# Substitutions in a minibinder against a bacterial nuclease

The target is a bacterial nuclease, or possibly one domain of it.

Target sequence: MAMTPEGKVKKKIVEQLKALGCYYFFPATGGYGKSGVPDIVGCYNGKFFGIECKAGKNTPTALQEKNLREISEAYGIACVVNEDNMNDIKQILGG

Starting binder: MSPIYRAIKAFAKILVRNFKNNPKKRKAAKKLIKMIKEFSKKGISDEEMIKFAIKYFEKIFKLA

Computed backbone of the complex, before any changes:
């Protein structure tokens, strides 16, 4: 099966998370993005993170933004990652 | 409460909201919030909290 553009972004993120050796998982929603839960969540260097994966010009939904903001306001790391920043995961996670 | 406890609690609260139509997952998320508060009072280390929380989140998402 050909990988979607967003799937390619997600793969690049995961490669870097594995290299960092941090805890992470994929909050599965059964193929629906209606929950707004970040695509990847985990912990690195004592900080909880949530990553929303996007491709091209796509942006977070209002619910995705709300959830990311709540994580950030609680001193977690909340970010949107696309092709422009997908190679910078260590820096994004405060590395 | 340390930053890691606050962030984990915030995510658990997000799950409570997002699972309003899944009573099993919602109940589990509410239980996690109570356990986080209790662990914070007991001074459980950030590392132990992280290990526990990650495993617990994975279980929540696997509930039917």
């Amino acid at each position: 099966m050909a990988m979607t553009p967003e799937g390619k972004v997600k793969k690049k993120i995961v490669e870097q998370l594995k290299a960092l050796g941090c805890y992470y998982f994929f909050p599965a929603t059964g193929g629906y993005g209606k929950s707004g839960v970040p695509d990847i969540v985990g912990c690195y260097n004592g900080k909880f993170f949530g990553i929303e994966c996007k491709a091209g010009k796509n942006t977070p939904t209002a619910l995705q933004e709300k959830n990311l903001r709540e994580i950030s306001e609680a001193y977690g790391i909340a970010c949107v990652v696309n092709e422009d920043n997908m190679n910078d995961i260590k820096q994004i996670l405060g590395g | 409460m340390s930053p890691i406890y606050r962030a984990i609690k915030a995510f658990a609260k997000i799950l409570v909201r997002n699972f309003k139509n899944n009573p099993k997952k919602r109940k589990a998320a509410k239980k996690l919030i109570k356990m986080i508060k209790e662990f914070s009072k007991k001074g459980i280390s950030d590392e132990e909290m992280i290990k526990f929380a990650i495993k617990y989140f994975e279980k929540i998402f696997k509930l039917a």

All structures and changes in binding described here come from computation, not measurement.

## I4L + N18Q

The binder bearing I4L + N18Q is predicted to outperform the starting design. Both substitutions lie in its first helix. Leu4 rests against the target's Lys47 and Phe48, as Ile4 did, while the longer Gln18 keeps Asn18's contact with target Ser35 but loses Val37. These contacts do not explain the gain, and neither substitution can be credited alone. This design becomes the template, the best so far, on which further substitutions are made.

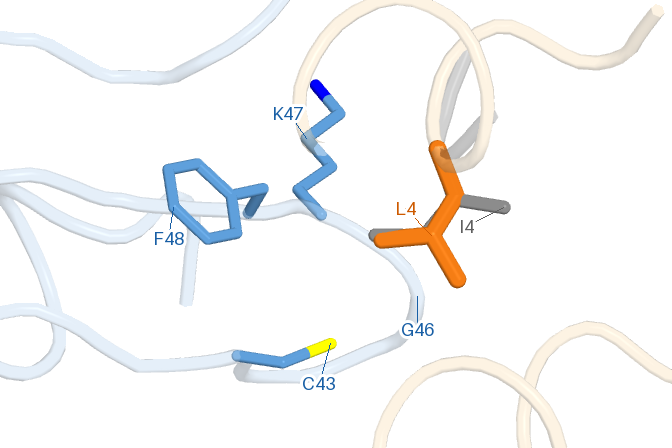
I4L beside target Lys47 and Phe48, with the old side chain gray, the new one orange and target residues blue. Dashes in these pictures mark polar contacts in a single prediction; a bond that most other predictions lack is treated as absent in the text.

## I54N

Given I54N, the model expects diminished binding. Ile54, in the binder's third helix, lies against target Tyr23, Phe25 and Gly42, whereas Asn54 reaches only Tyr23. A small polar amide probably covers this largely hydrophobic strand surface poorly. The template keeps Ile54.

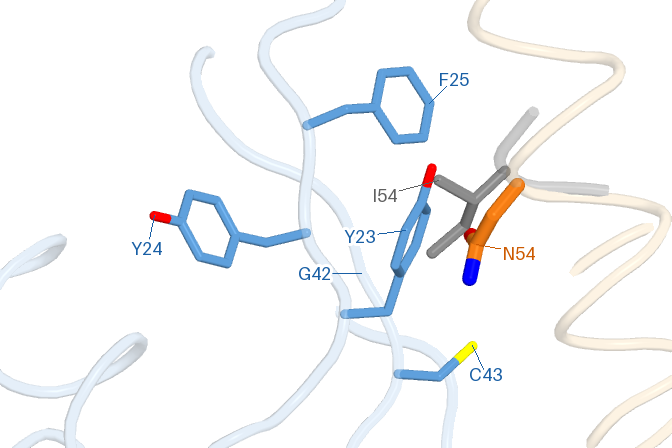
I54N with target Tyr23, Phe25 and Gly42.

## A7M + F61M

Once A7M + F61M is introduced, the predicted interaction weakens sharply, and the binder has no reliable placement. In the template, first-helix Ala7 touches target Phe48 and forms a backbone hydrogen bond with Ala74, while third-helix Phe61 meets target Phe25 and Pro27. Crowding at position 7 or loss of the aromatic ring at 61 could be responsible. Neither substitution is kept.

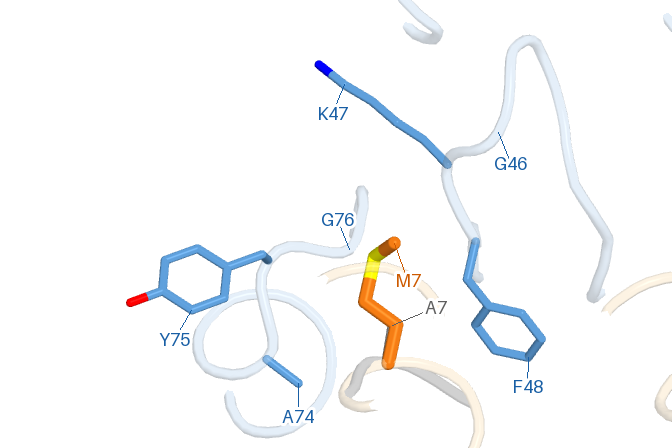
A7M among target Phe48, Ala74 and Tyr75.

## F11Y + K25V

With F11Y + K25V in place, the target is predicted to be engaged far worse than by the template. Tyr11 keeps the first-helix contacts of Phe11 with target Val37, Val41 and Phe48. Binder position 25, in the second helix, makes no lasting target contact with either side chain. New contacts elsewhere, from binder Gln18 to target Leu63 and from Phe19 and Ala64 to target Tyr32, do not rescue the design. Burying a hydroxyl among hydrophobic residues may be costly, but valine could also disturb the binder's helix. Both are dropped.

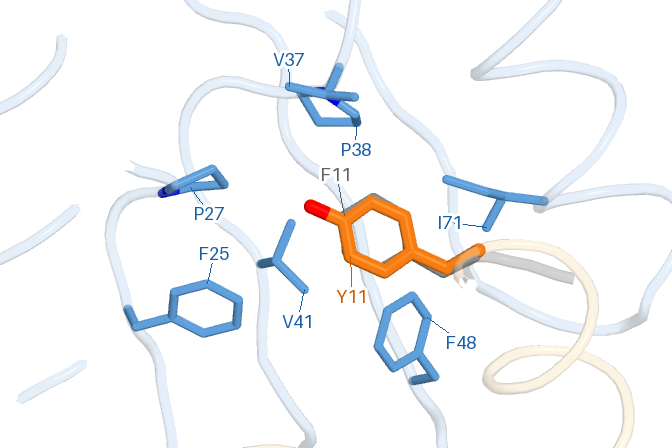
F11Y with target Val37, Val41 and Phe48.

## Q18D

The binder bearing Q18D is predicted to underperform the template by a wide margin. Asp18 gives up target Ser35, touches Val37 and hydrogen-bonds to Asn67, while binder Leu4 loses target Lys47. The new hydrogen bond may not repay the cost of stripping water from a carboxylate beside valine. Gln18 stays.

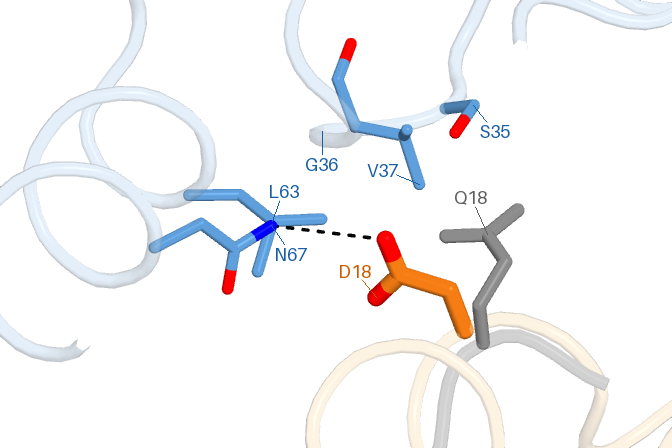
Q18D near target Ser35, Val37 and Asn67.

## I14P

Given I14P, the model expects greatly diminished binding and cannot dock the binder with confidence. Ile14 sits against Asn67 and Ile71 on a target helix. Proline lacks the backbone amide hydrogen needed within a helix, so it probably distorts the binder's first helix as well as removing that packing. The template is unchanged.

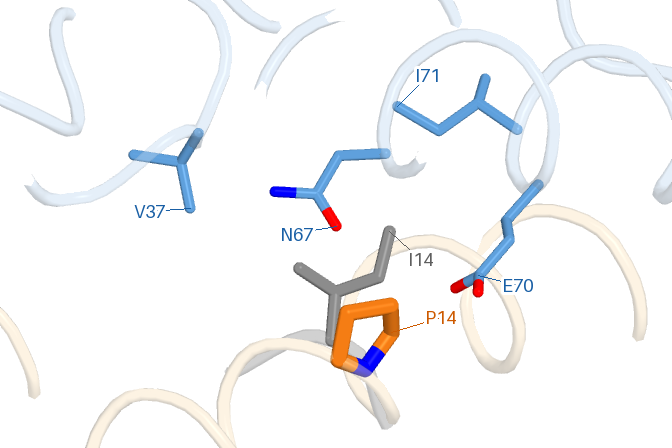
I14P overlaid on the template's pose, with target Asn67, Glu70 and Ile71.

## I14T + F61K

Once I14T + F61K is introduced, the modelled interaction weakens severely and no dependable pose emerges. Threonine puts a smaller, polar group where Ile14 meets target Asn67 and Ile71. Lysine puts a charge where Phe61 meets target Phe25 and Pro27. Either loss of hydrophobic surface could matter, and neither substitution is carried forward.

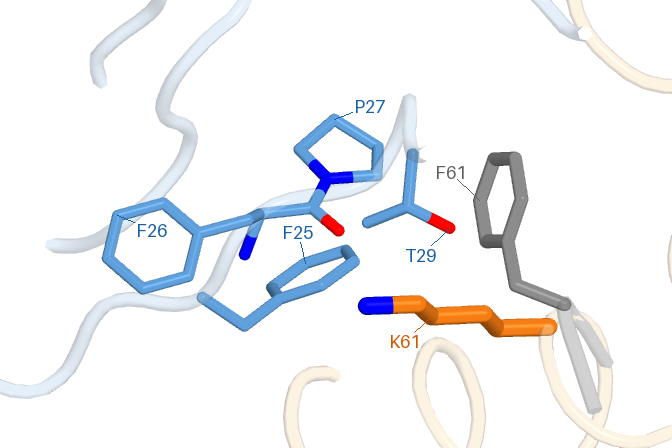
F61K overlaid on the template's pose, with target Phe25 and Pro27.

## F57M

With F57M in place, the target is predicted to be engaged about as well as by the template. Met57, in the third helix, retains Phe57's contact with target Phe25 and also reaches Phe48. Binder Ile54 gains target Cys43, while binder Ile8 loses Phe48. A flexible hydrophobic chain seems an adequate replacement for the ring, but without a clear gain the template keeps Phe57.

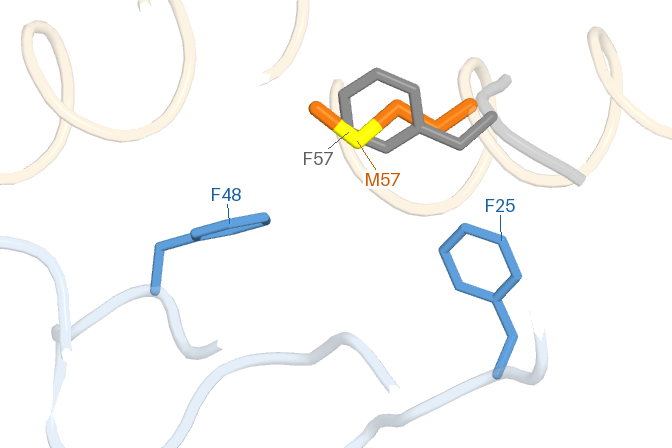
F57M with target Phe25 and Phe48.

## K25I + I50F

The binder bearing K25I + I50F is predicted to fall far short of the template. Binder position 25 still has no consistent target partner. In the third helix, Ile50 touches target Cys43, and Phe50 adds Tyr23, Gly42 and Phe48. Binder Gln18 gains target Leu63, and Leu4 loses target Lys47. The broader contact does not explain the decline; the ring may shift the binder, or replacing Lys25 may unsettle its fold. Both are discarded.

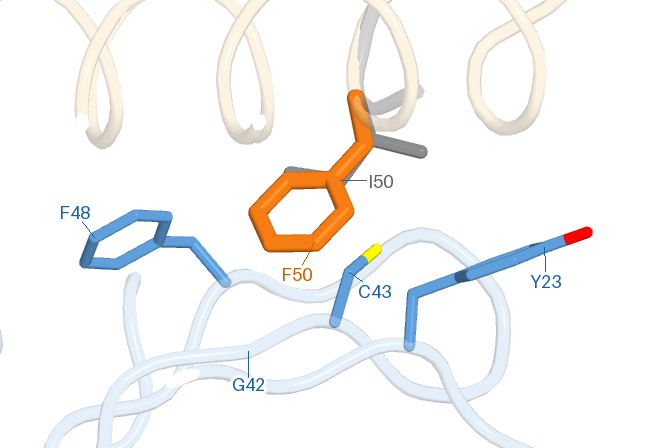
I50F among target Tyr23, Gly42, Cys43 and Phe48.

## A7Y

Given A7Y, the model expects much poorer binding and finds no convincing arrangement of the complex. Ala7 lies against target Phe48, close enough to target Ala74 for their backbones to hydrogen-bond. A tyrosine ring probably cannot fit in so narrow a space, a reading consistent with the earlier Met7 design. The substitution is not kept.

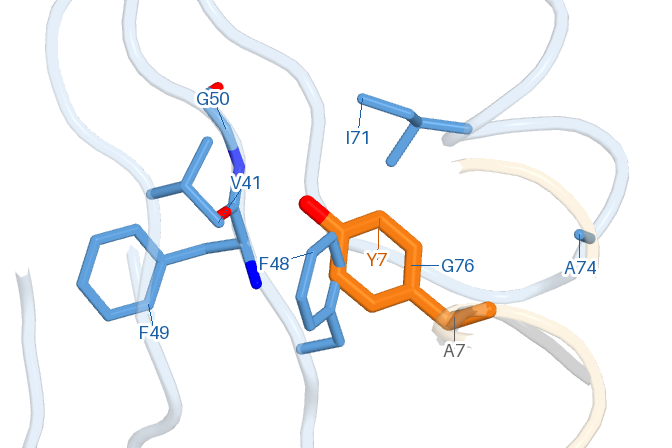
A7Y overlaid on the template's pose, with target Phe48, Ile71 and Ala74.

## A7S

Once A7S is introduced, the predicted interaction strengthens. Ser7 preserves the contact with target Phe48 and the backbone hydrogen bond with Ala74, and now also nestles against Ala74. Serine appears to fill a little spare room without forcing the backbones apart. This design becomes the template.

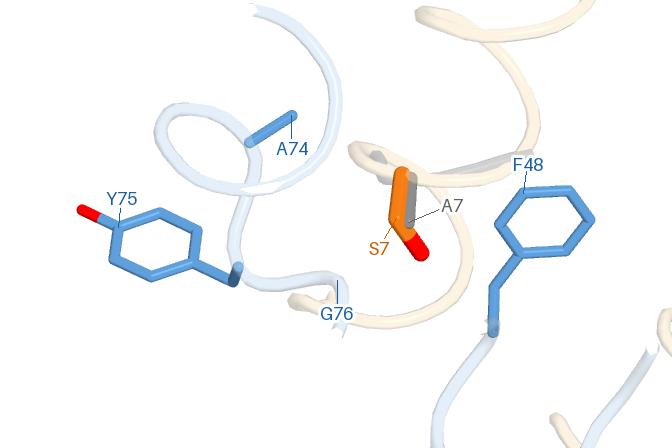
A7S with target Phe48 and Ala74.

## I14V

With I14V in place, the target is predicted to be engaged far worse than by the template. Val14 keeps target Asn67 but trades Ile71 for Glu70. Binder Phe57 and Phe61 gain target Phe48 and Val37, respectively, without making up the difference. Valine is only one carbon smaller, which suggests that isoleucine's reach to Ile71 matters. Ile14 stays.

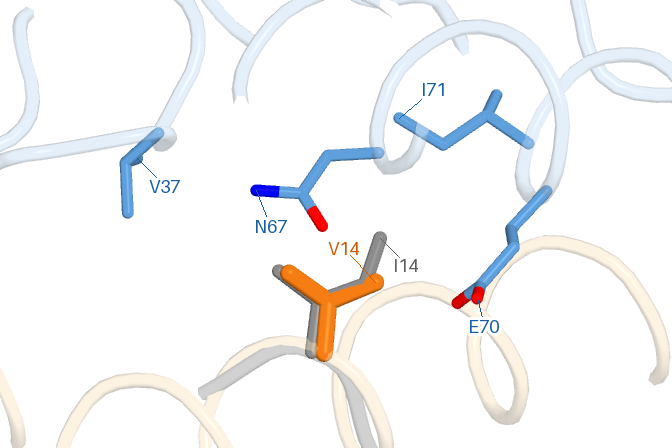
I14V with target Asn67, Glu70 and Ile71.

## I54F

The binder bearing I54F is predicted to outperform the template. Phe54 gives up target Tyr23, keeps Phe25 and Gly42, and adds Val41, Cys43 and Phe48. The ring probably fills a hydrophobic hollow over these strands that isoleucine covers only partly and asparagine covers less still. Phe54 joins the template.

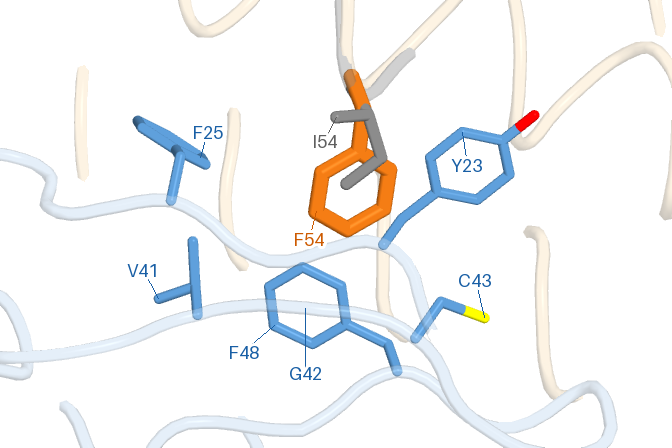
I54F among target Phe25, Val41, Gly42, Cys43 and Phe48.

## R17L + F54K

Given R17L + F54K, the model expects greatly diminished binding, with no trustworthy pose. In the template, first-helix Arg17 forms a salt bridge with target Glu70 and a hydrogen bond with Asn67, although it also lies against the like-charged Lys66. Leucine can make neither bond, and Lys54 brings a charge to the hydrophobic surface that Phe54 covers. Either could explain the result, and both are dropped.

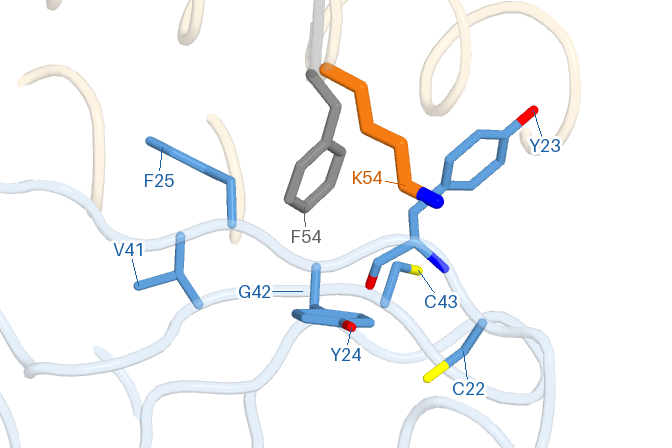
F54K overlaid on the template's pose, with target Phe25, Val41, Gly42 and Cys43.

## S7R + R17L

Once S7R + R17L is introduced, the predicted interaction weakens drastically, leaving the binder's position uncertain. Arginine is probably too large for Ser7's place beside target Phe48 and Ala74, and Leu17 again removes the polar links to target Asn67 and Glu70. R17L is never tested alone, so its share is unknown. The template stands.

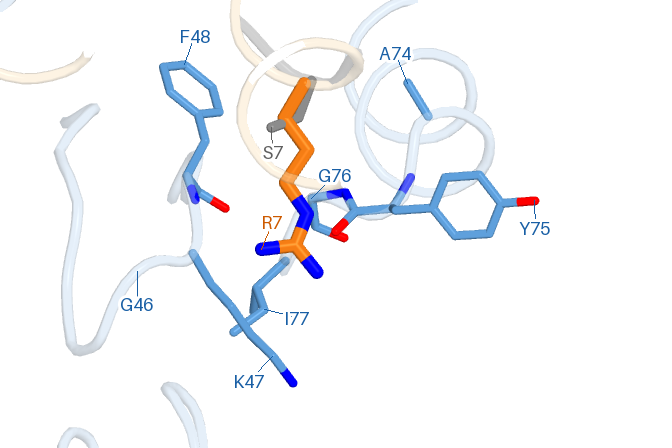
S7R overlaid on the template's pose, with target Phe48, Ala74 and Tyr75.

## L15F

With L15F in place, the target is predicted to be engaged much worse than by the template, and the model settles on no clear pose. Leu15, in the first helix, only grazes target Val37, so lost contact hardly explains the result. The larger ring may disrupt packing within the binder. Leu15 is retained.

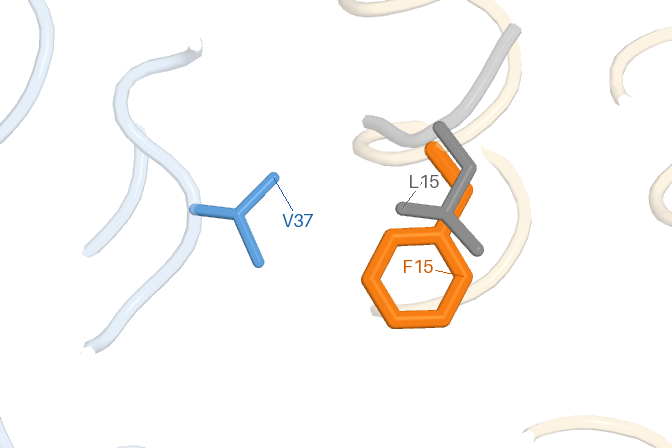
L15F near target Val37.

## R6G + F11L

The binder bearing R6G + F11L is predicted to underperform the template heavily and has no well-defined docking position. Gly6 removes the side chain that rests on target Tyr75 and may loosen the first helix. Leu11 offers less surface than Phe11 for target Val37, Val41 and Phe48. The two effects cannot be separated, and neither substitution is kept.

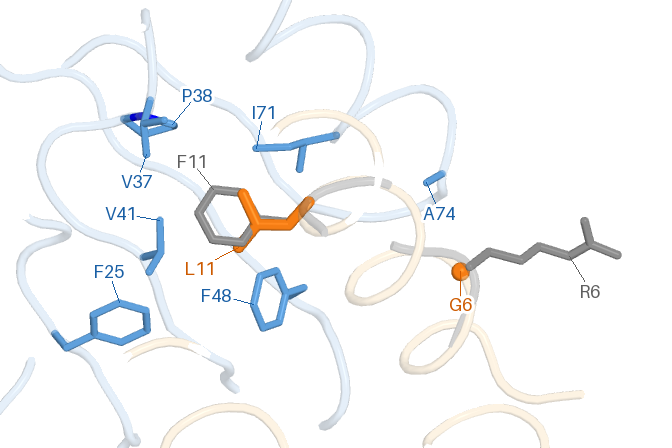
R6G + F11L with target Val37, Val41, Phe48 and Ala74.

## I14S

Given I14S, the model expects greatly diminished binding. Ser14 only brushes target Asn67 and Glu70 and no longer reaches Ile71. The hydrogen bond to Asn67 passes from binder Arg17 to Gln18, which loses the contact with target Val37 that it has in this template. As with valine, a shorter side chain seems to leave the site underfilled. Ile14 stays.

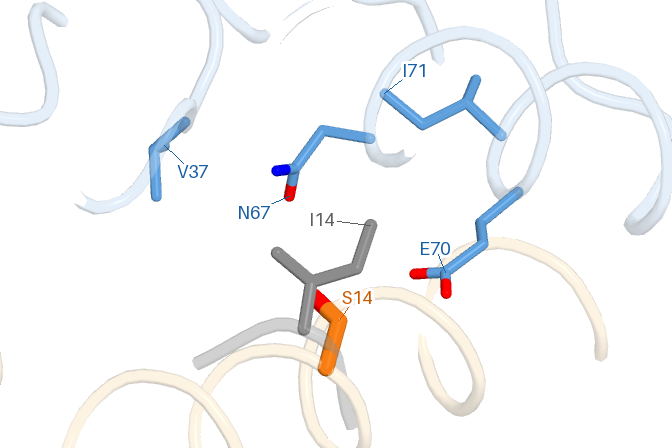
I14S with target Asn67, Glu70 and Ile71.

## Q18N + F54Q

Once Q18N + F54Q is introduced, the predicted interaction weakens greatly. In this template, Gln18 touches target Thr29, Ser35 and Val37 and hydrogen-bonds to the Gly36 backbone. Asn18 keeps Ser35 and Val37 and hydrogen-bonds to Ser35 instead, losing Thr29 and Gly36. Gln54 trades all of Phe54's partners for target Tyr23, which binder Ile50 loses. The resemblance to I54N points toward position 54, though Asn18 may contribute. Neither is carried forward.

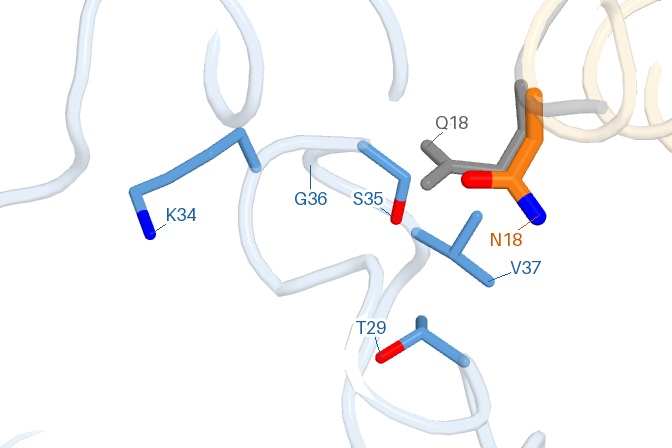
Q18N beside target Thr29, Ser35, Gly36 and Val37.

## The resulting design and what the target favors

The best design carries I4L + A7S + N18Q + I54F. It is predicted to bind far better than the starting design, with a confidently modelled interface.

Final binder: MSPLYRSIKAFAKILVRQFKNNPKKRKAAKKLIKMIKEFSKKGISDEEMIKFAFKYFEKIFKLA

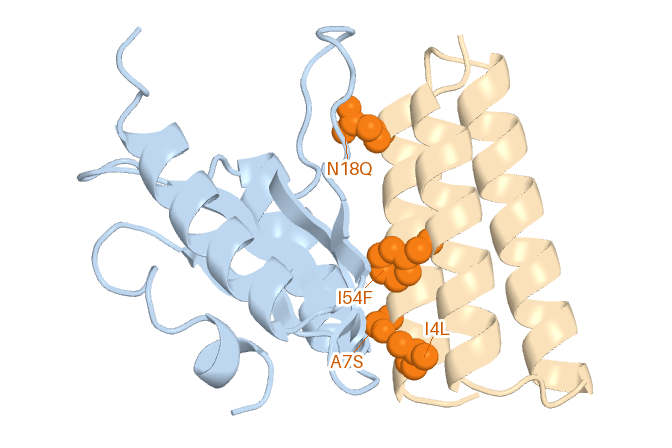
The final complex, with the target pale blue, the binder pale orange and side chains that differ from the start as orange spheres.

The predictions favor a hydrophobic center, with the binder's first and third helices covering target Phe25, Val37, Val41, Cys43 and Phe48. Phenylalanine is the best residue tried at binder position 54, and isoleucine at 14, where it reaches target Ile71. Position 7 favors a small side chain, with serine ahead of alanine, that lets the backbone approach target Ala74. Position 57 accepts phenylalanine or methionine. Phe11 and Phe61 look worth keeping, although they are replaced only alongside other substitutions.

At the edges, the same caution applies to Leu4 against target Lys47 and Phe48, Arg6 against Tyr75, and Arg17 bonded to Asn67 and Glu70. Beside the target loop at Ser35, the favored designs carry neutral Gln18.

The predictions disfavor bulk at binder position 7, smaller residues or proline at 14, phenylalanine at 15, aspartate at 18 and polar residues at 54. Both designs that replace binder Lys25 with a hydrophobic residue also fare poorly despite gaining contacts, so a broader footprint alone does not ensure better predicted binding.